# Mutating a nanobody against a bacterial MarR family regulator

The starting design was a 122-residue nanobody (VHH) modelled against a bacterial DNA-binding transcriptional regulator of the MarR family. Every structure and every rise or fall in binding was computed, with no experimental check. Residues are numbered sequentially along each chain, not by an antibody scheme.

Target sequence: MGETTAPTPITQPTETRWLDDVEMRAWRSYVETQADLNTAIEADLRPTGLSLGDYQVLVFLSEAPDQRLRMCDLADDLQLSPSGLTRRLDGIVRRGWVERVGSDDDRRVMLAALTPEGRATLECAAPTHVDSVRRRLVDLLDEDELATLATIFDKVRTALDDA

Starting nanobody: QVQLQESGGGLVQAGGSLRLSCAAAGRTSRLRSMGWFRQAPGKEREFVGTMYLSDGYTYYADSVKGRFIISRDNAKNTVYLQMNSLKPEDTAVYYCAAIVRFGLSPFRLDYWGQGTQVTVSS

The predicted pose of the binder on its target:
């Protein structure tokens, strides 16, 4: 047996704490899977005529009380700037799926509201999107894995909200 | 992981007032809004009003504007529905609902209470 002695690494308190093998595997898995998953879901949704961005606008409005949201809240939900939301909505409004409506209480407050055509379009596309999410993620995992996944992201989201 | 409990329903004469309460328990820090829906027998559930919890912004269905007021008690995670000038057509089961976000299946509100009966007599 050859010499196996190795010096103990000396760590400095102010140096970067690089990720170890376990940490790096977890990080790489998240980054790469998130990108690949988004690409696959977008492709699955293409036959419906909706981009994933379009679908997200419509579904968030459908989940809102009275199927409308203030523009600021919708932008926050989509993680878009005000100009980014305006660009996303221009096409959707032109297609008649969403309308901009003024608030009765404050004329400076604008809401985005789901139209009957937007509702119908979303209802037609939703089974395709749900089936895609099931095939690409949910049906690959058992109940314990799903619960653990939710717990992991709850921790991260809570820390981000508190920062 | 949020539980909603309504209270305050009952029988009231037309023109009267009633105040409903909805207490939220559980992981309430993620709630975006809390609101009220109602369902009369044989009819679809309809929107009454909502409050965004971040800044207290409210809006209401046309049928109740000016008569119903949503308010809250931040210390108790509770929203209220003050119903004034009640009419017989306001008779319904009133449900509290709260939203976090699903972003997948359309038309789902995240959490619902069990409902409380409001009956307005002539």
């Amino acid at each position: 047996m050859g010499e196996t002695t190795a010096p103990t690494p000396i760590t400095q308190p102010t140096e970067t704490r690089w990720l170890d093998d376990v940490e790096m595997r977890a990080w790489r898995s998240y980054v790469e899977t998130q990108a690949d998953l988004n690409t696959a879901i977008e492709a699955d949704l293409r036959p419906t005529g909706l981009s994933l961005g379009d679908y997200q606008v419509l579904v968030f409005l459908s989940e809102a009380p009275d199927q409308r949201l203030r523009m600021c809240d919708l932008a926050d939900d989509l993680q878009l700037s005000p100009s980014g939301l305006t660009r996303r909505l221009d096409g959707i409004v032109r297609r008649g799926w969403v309308e901009r409506v003024g608030s009765d209480d404050d004329r400076r407050v604008m809401l985005a509201a789901l139209t009957p055509e937007g509702r119908a379009t979303l209802e037609c596309a939703a089974p395709t999107h749900v089936d895609s999410v099931r095939r690409r993620l949910v049906d690959l995992l058992d109940e314990d894995e799903l619960a653990t996944l939710a717990t992991i992201f709850d921790k991260v989201r809570t820390a981000l909200d508190d920062a | 992981q949020v539980q909603l409990q309504e209270s305050g329903g009952g029988l009231v004469q037309a023109g009267g007032s009633l105040r409903l309460s909805c207490a939220a328990a559980g992981r309430t820090s993620r709630l975006r809004s809390m609101g009220w829906f109602r369902q009369a027998p044989g009819k679809e559930r309809e929107f009454v009003g909502t409050m965004y919890l971040s800044d207290g912004y409210t809006y209401y269905a046309d049928s109740v504007k000016g008569r119903f007021i949503i308010s809250r008690d931040n210390a108790k995670n509770t929203v209220y529905l003050q119903m004034n000038s009640l009419k017989p057509e306001d008779t319904a089961v009133y449900y509290c609902a709260a939203i976090v976000r699903f972003g997948l299946s359309p038309f789902r509100l995240d959490y619902w209470g069990q409902g409380t009966q409001v009956t307005v007599s002539s």

The nanobody's CDR3 loop lay across the target's helices. Its L104, P106 and F107 met a largely hydrophobic surface including target V59, L122, A126, V130 and V133, its backbone hydrogen-bonded to target Y55, S62 and E63, and its R101 formed a salt bridge with target D77. CDR2 covered target P65 and R68 to R70, while CDR1 arginines paired with target D77 and D154.

Each round was built on and compared with the best design so far, called the reference.

## Round 1: R101N

Binder R101, in CDR3, rested against target F60 and L69 while pairing with D77. Changing it to asparagine reduced predicted binding, and the starting design remained the reference. The mutant could not be placed reliably, but a short, neutral side chain would presumably lose both the reach and the charge pairing.

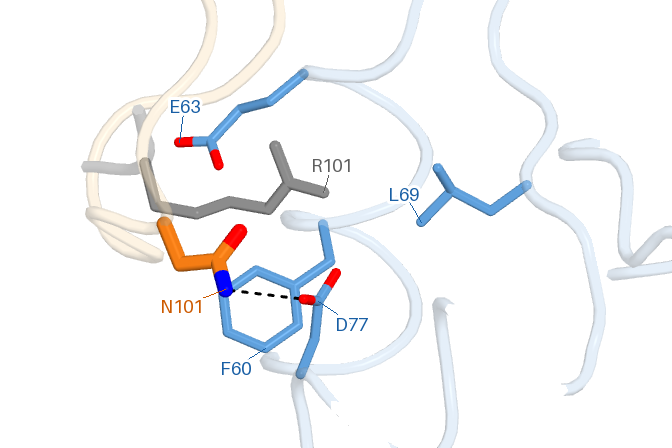
R101N near target F60, E63, L69 and D77, with the old side chain gray, the new one orange and target residues blue. Only one of the repeated predictions is pictured each time, with dashes for its possible hydrogen bonds; the text follows the consensus of the predictions, so the two can differ.

## Round 2: I99F and F102Y

In CDR3, I99 touched target A64 and P65, and the F102 backbone hydrogen-bonded to target E63. The double mutant was a better predicted binder and became the reference. In a shifted pose, F99 lay against target P65, Y102 only grazed target D77, and binder R101 lost its salt bridge. Aromatic rings often stack well on proline, which may have helped, though neither mutation was tested alone.

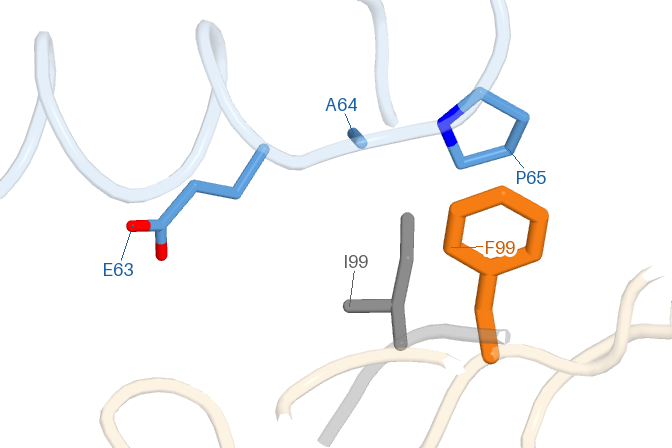
I99F beside target E63, A64 and P65.

## Round 3: R108Y

Binder R108, late in CDR3, had no stable contact with the target. With tyrosine there, the modelled interaction got stronger, and the mutation was kept. Y108 made no lasting contact either, but the pose moved, bringing binder R101 against target F60 and D77 and binder Y52 against target L69. The benefit was probably indirect, perhaps through the loop's shape.

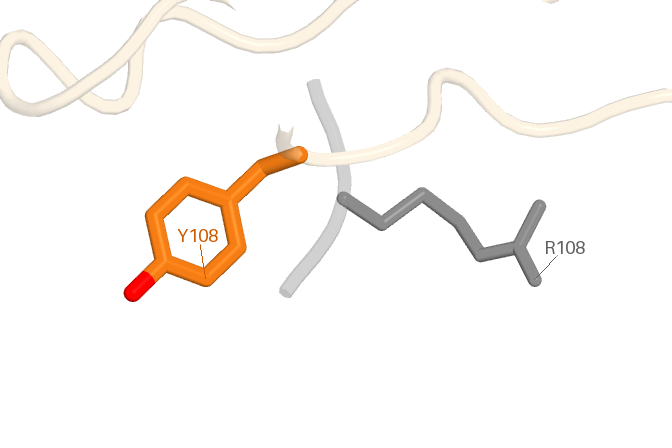
R108Y, with the old binder laid onto the new pose and no target residue close enough to draw.

## Round 4: V100P

Proline replaced CDR3 V100, which only brushed target E63. Predicted binding was greatly reduced, so valine stayed. P100 touched the target just as lightly, but binder P106 lost its backbone hydrogen bond to target R119 and its packing against E123. Proline restricts the backbone and may have distorted the loop further along.

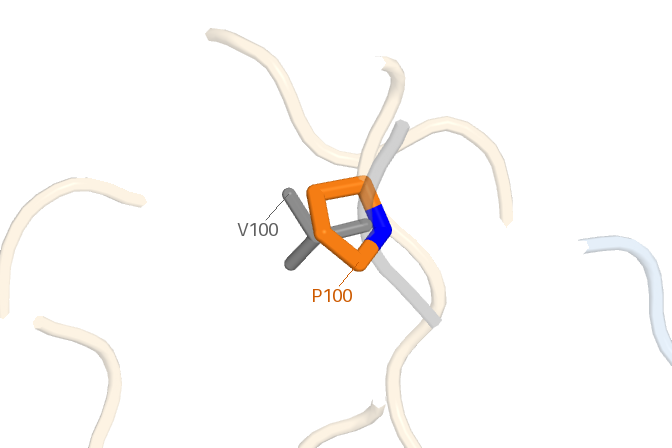
V100P, with no target residue near enough to be shown.

## Round 5: F99T, Y108R and L109Y

Of these CDR3 residues, only F99 held steady contacts, with target A64 and P65. The triple mutant was a much poorer predicted binder and was dropped. All three new residues merely skimmed the target, and binder G103 and P106 lost backbone hydrogen bonds to target E63 and R119. Removing the ring at 99 and undoing round 3 were both plausible costs.

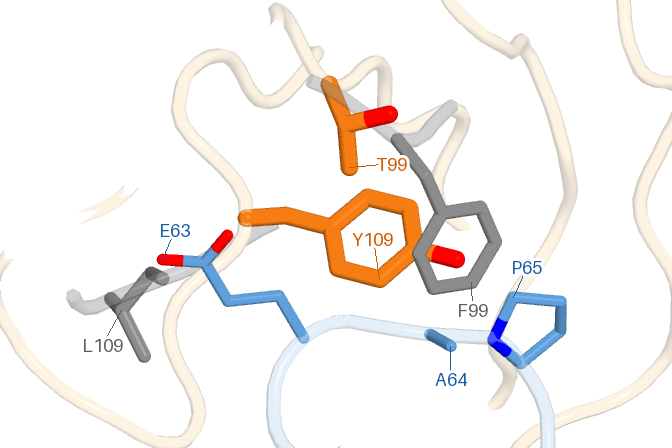
F99T and L109Y near target E63, A64 and P65.

## Round 6: G103S

Binder G103 hydrogen-bonded to target E63 through its backbone. Serine made the modelled interaction far weaker and was not kept. No dependable pose emerged, so the reason is uncertain: this part of CDR3 may need glycine's small size or its unusual backbone angles.

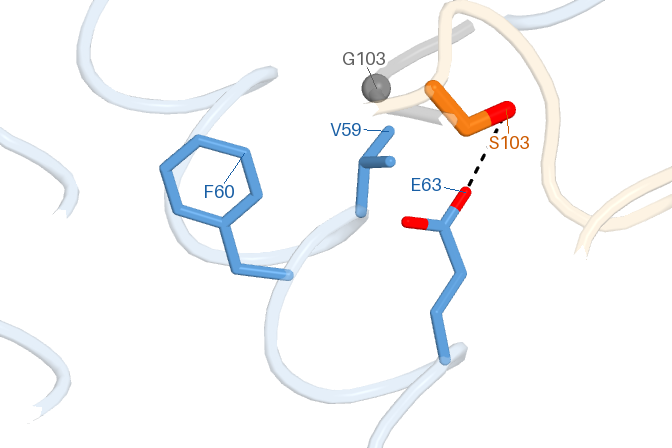
G103S with target V59, F60 and E63.

## Round 7: R32K, Y52A and L109Y

CDR1 R32 formed a salt bridge with target D77, CDR2 Y52 leaned on target L69 and R70, and CDR3 L109 had no consistent contact. Together the mutations improved predicted binding, giving a new reference. K32 and A52 made only marginal contact and Y109 none that lasted, but binder R101 gained packing against target E63 and L69. Trimming the side chains at 32 and 52 may have let that arginine settle in.

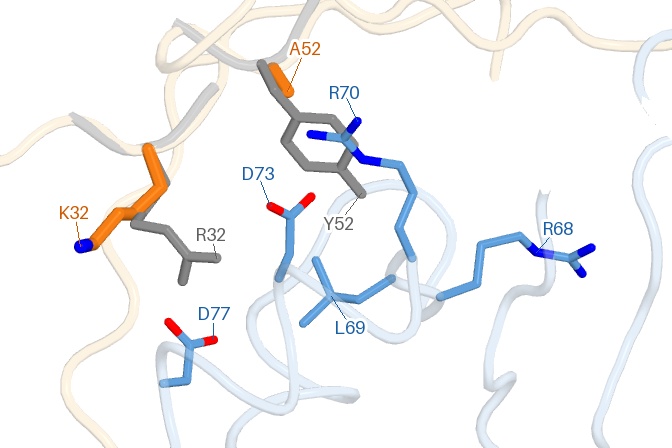
Y52A and R32K near target R68, L69, R70, D73 and D77.

## Round 8: R30Y, S33L and L104A

In CDR1, R30 paired with target D154 near the like-charged R157, and S33 grazed target P65. CDR3 L104 sat against target V130 and V133, its backbone bonded to target Y55. Predicted binding was sharply reduced, and the reference stood.

The pose shifted, with Y30 hydrogen-bonding to target D161, L33 meeting target P65 and A104 moving to target Q79. Losing leucine's hydrophobic contact was a likely cause, although the CDR1 mutations could have contributed.

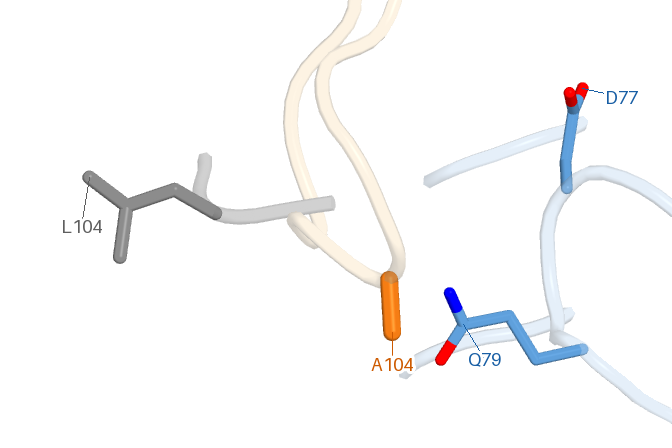
L104A with target D77 and Q79, the old binder laid onto the new pose.

## Round 9: D55N and L104F

CDR2 D55 formed a salt bridge with target R70, while binder L104 covered target V130 and V133. This pair gave a far poorer predicted binder and was discarded. Neutral N55 lost the salt bridge, whereas F104 kept leucine's contacts and added target H129. The missing charge pair is the simplest explanation, but the larger ring may also have fitted badly.

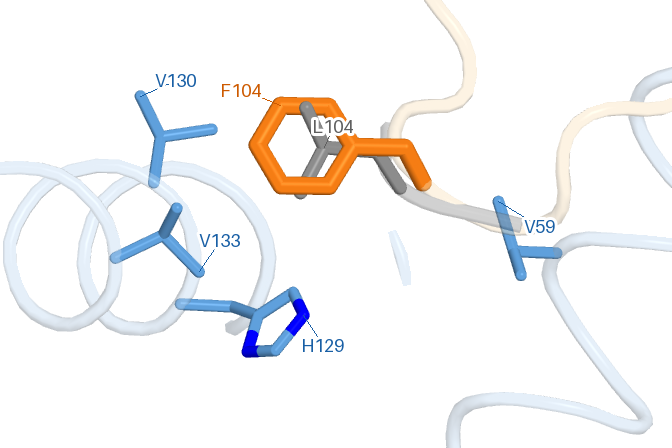
L104F among target V59, H129, V130 and V133.

## Round 10: R27N, D55E and S105M

CDR1 R27 by now had no stable contact, binder D55 paired with target R70, and CDR3 S105 lightly touched target Y55, V59, E63, A126 and V130. The modelled interaction became much weaker, and none of the mutations was retained. The pose was too uncertain to read. Methionine may have been too large for serine's enclosed position, or the longer glutamate may have misplaced the charge.

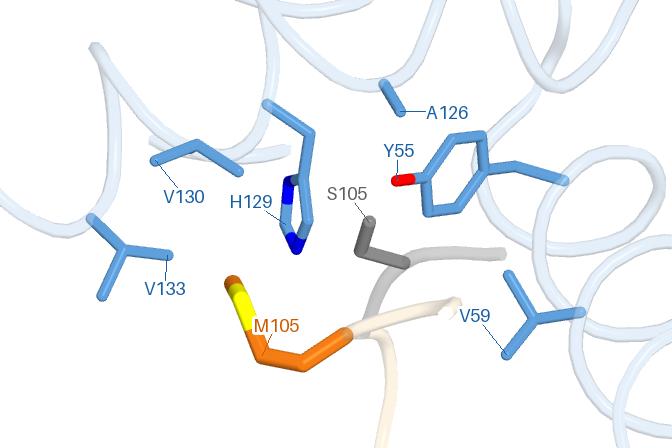
S105M among target Y55, V59, A126, H129, V130 and V133.

## Round 11: D55N, L104F and S105D

The round 9 mutations, at the binder residues facing target R70 and the V130 and V133 patch, were joined by aspartate at the lightly engaged S105. Predicted binding was again greatly reduced, leaving the reference in place. N55 and F104 behaved as before, D105 found no firm partner, and binder F107 lost contact with target A126. A charge would probably suit these nonpolar surroundings poorly, but the other two mutations had already caused a large loss without it.

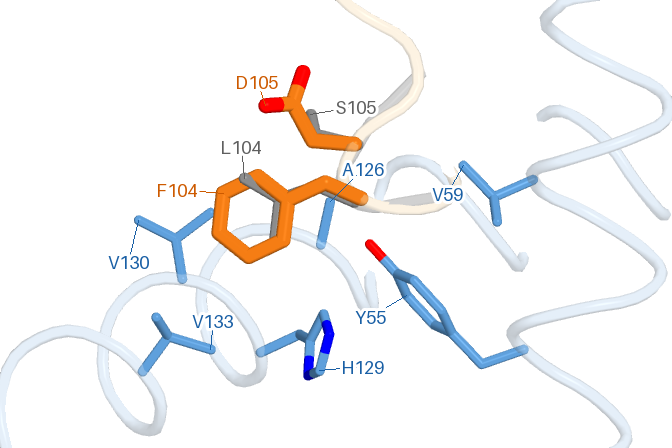
L104F and S105D with target Y55, V59, A126, H129, V130 and V133.

## Round 12: F99Y and R101W

Binder F99 rested on target A64 and P65, and binder R101 ran along target F60, E63 and L69 to a salt bridge with D77. The result was a much poorer predicted binder, which was set aside. Y99 added a hydrogen bond to the target's F60 backbone, but W101 retained only the F60 contact. Binder K32 took over the pairing with target D77, apparently without making up for arginine's combined packing and charge.

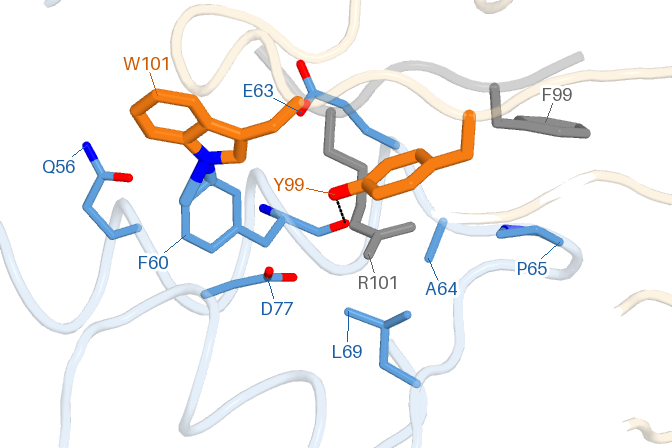
R101W and F99Y near target Q56, F60, E63, A64, P65, L69 and D77.

## Round 13: F99D and L104F

Both binder residues met hydrophobic surfaces, F99 at target A64 and P65, and L104 at target V130 and V133. The modelled interaction weakened greatly, so both were left as they had been. D99 held no steady contact, F104 only brushed target E63 and H129, and binder P106 lost its hydrogen bond to target R119. An acid facing nonpolar residues, close to target E63, may have loosened the whole loop.

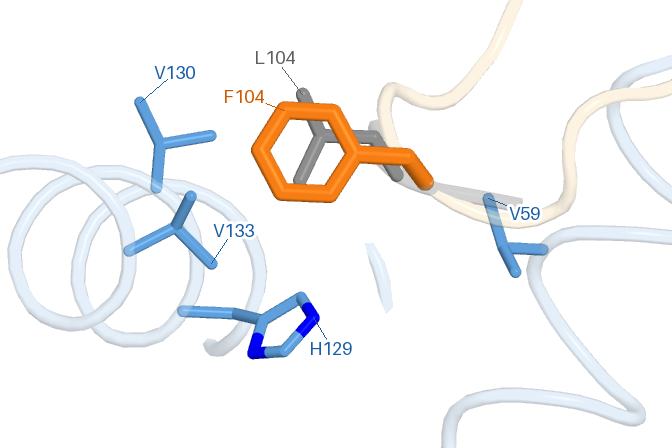
L104F beside target V59, H129, V130 and V133.

## Round 14: A52Y

Binder A52, which scarcely reached target R70 and D73, was returned to tyrosine. Predicted binding was reduced, and alanine stayed. Yet Y52 lay against target L69, R70 and D73 and hydrogen-bonded to the R70 backbone, so the contacts did not explain the loss. This single reversal did show that alanine was favored over tyrosine in this background.

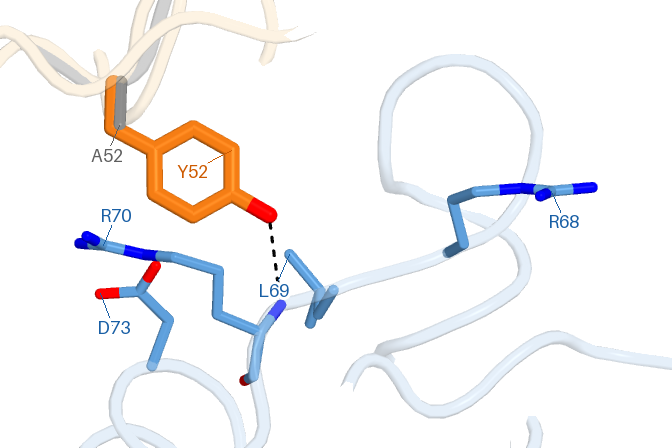
A52Y with target R68, L69, R70 and D73.

## Round 15: F107M

CDR3 F107 lay against target E123 and A126. With methionine, predicted binding was essentially unchanged, and the reference was retained. M107 made no persistent contact, suggesting that the ring's packing had contributed little.

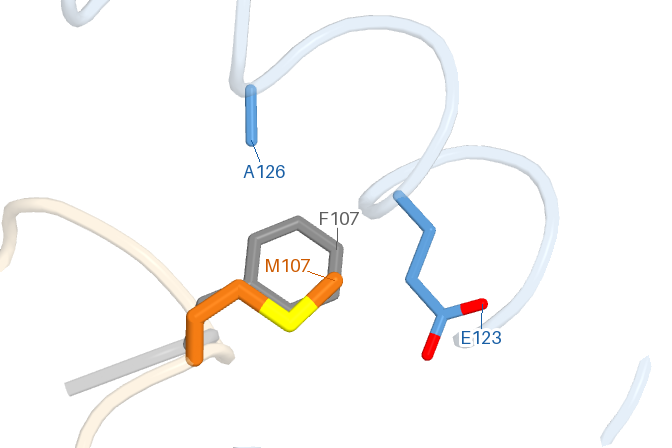
F107M near target E123 and A126.

## Round 16: Y57F and Y102D

CDR2 Y57 touched target R70 and V109, and the backbone of binder Y102 bonded to target E63. The modelled interaction stayed about as strong, and the reference did not change. F57 kept the same packing, and D102 kept the hydrogen bond despite bringing a like charge near E63. Unless opposing effects cancelled, neither the hydroxyl at 57 nor the ring at 102 mattered much.

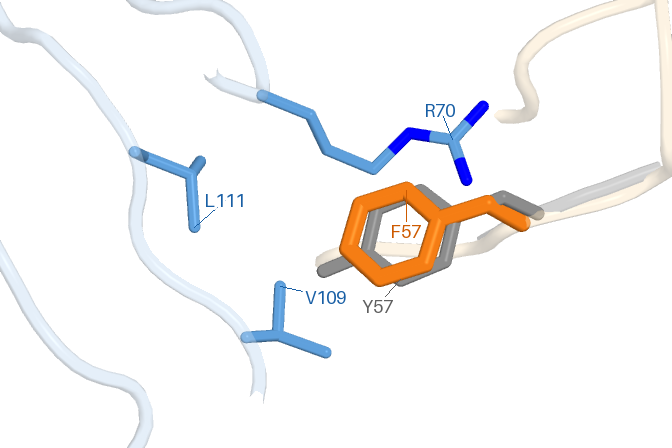
Y57F beside target R70, V109 and L111.

## Round 17: R27D and F99L

Binder R27 lacked a steady partner, while F99 covered target A64 and P65. The double mutant was a far poorer predicted binder and was not carried forward. It had no trustworthy pose. Leucine may have been an inadequate substitute for the flat ring, or the charge reversal may have been unfavorable near the target's acidic surface.

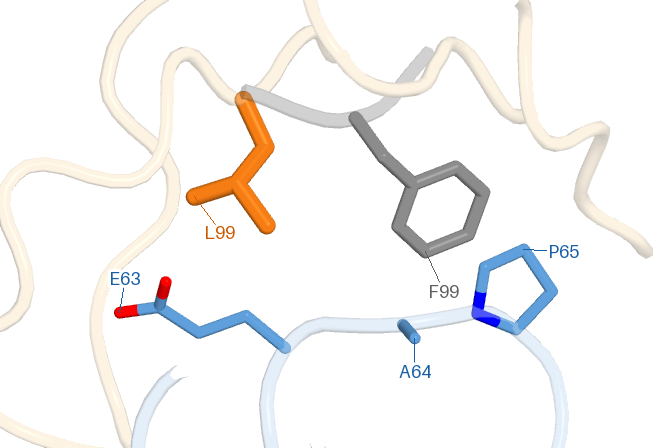
F99L with target E63, A64 and P65.

## Round 18: G103L and L104H

The backbones of binder G103 and L104 bonded to target E63 and Y55, and the leucine side chain met target V130 and V133. Predicted binding was strongly reduced, and the reference held. In a displaced pose, L103 met target F60, H104 moved to target P65, and binder R101 lost its salt bridge. Added bulk at 103 and polarity at 104 probably unseated the loop.

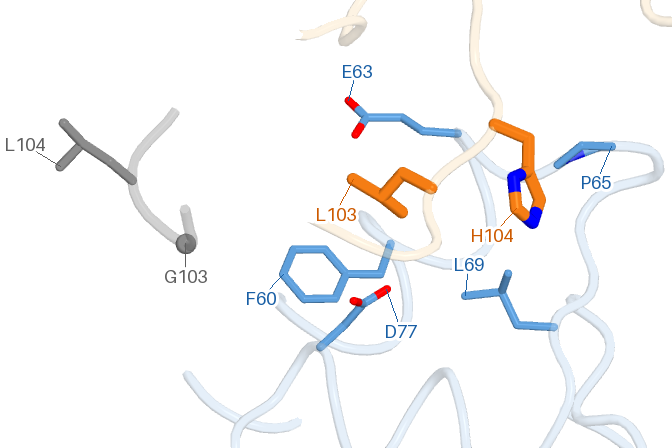
L104H and G103L near target F60, E63, P65, L69 and D77, with the old binder laid onto the new pose.

## The resulting design: R32K, Y52A, I99F, F102Y, R108Y and L109Y

The best design was the round 7 reference, which carried the mutations of rounds 2, 3 and 7. It was a far better predicted binder than the start, and its interface was modelled with confidence.

Final nanobody: QVQLQESGGGLVQAGGSLRLSCAAAGRTSRLKSMGWFRQAPGKEREFVGTMALSDGYTYYADSVKGRFIISRDNAKNTVYLQMNSLKPEDTAVYYCAAFVRYGLSPFYYDYWGQGTQVTVSS

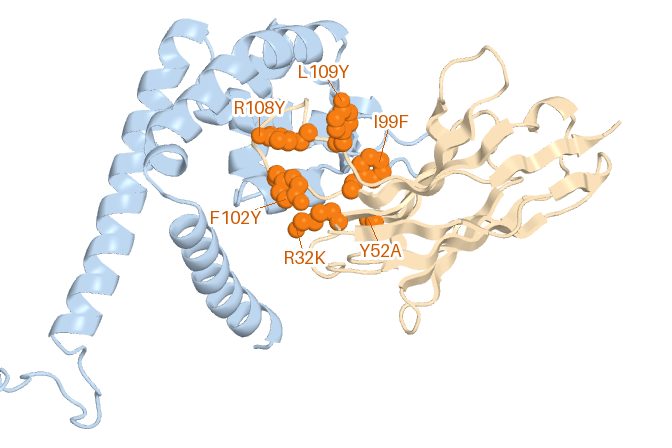
The whole final complex, with the target pale blue, the binder pale orange and the side chains that differ from the start as orange spheres.

## What this target wants from a binder

The predictions favor an interface carried by CDR3: phenylalanine at 99 against target A64 and P65, arginine at 101 reaching past target F60 and L69 to D77, glycine at 103 beside target E63, and leucine at 104 on target V130 and V133. In CDR2, they favor alanine over tyrosine at 52 and an aspartate at 55 opposite target R70. Single mutations support the choices at binder positions 52, 101 and 103, as well as tyrosine at 108, which made no steady contact. The evidence for 55, 99 and 104 comes from combined mutations and is less certain.

Binder positions 57, 102 and 107 tolerated the substitutions tried. The predictions argue against proline at 100 and against replacing R101 or G103, and more tentatively against bulk or charge at 105. Overall, they favor keeping CDR3 seated on the target's helices over simply adding contacts.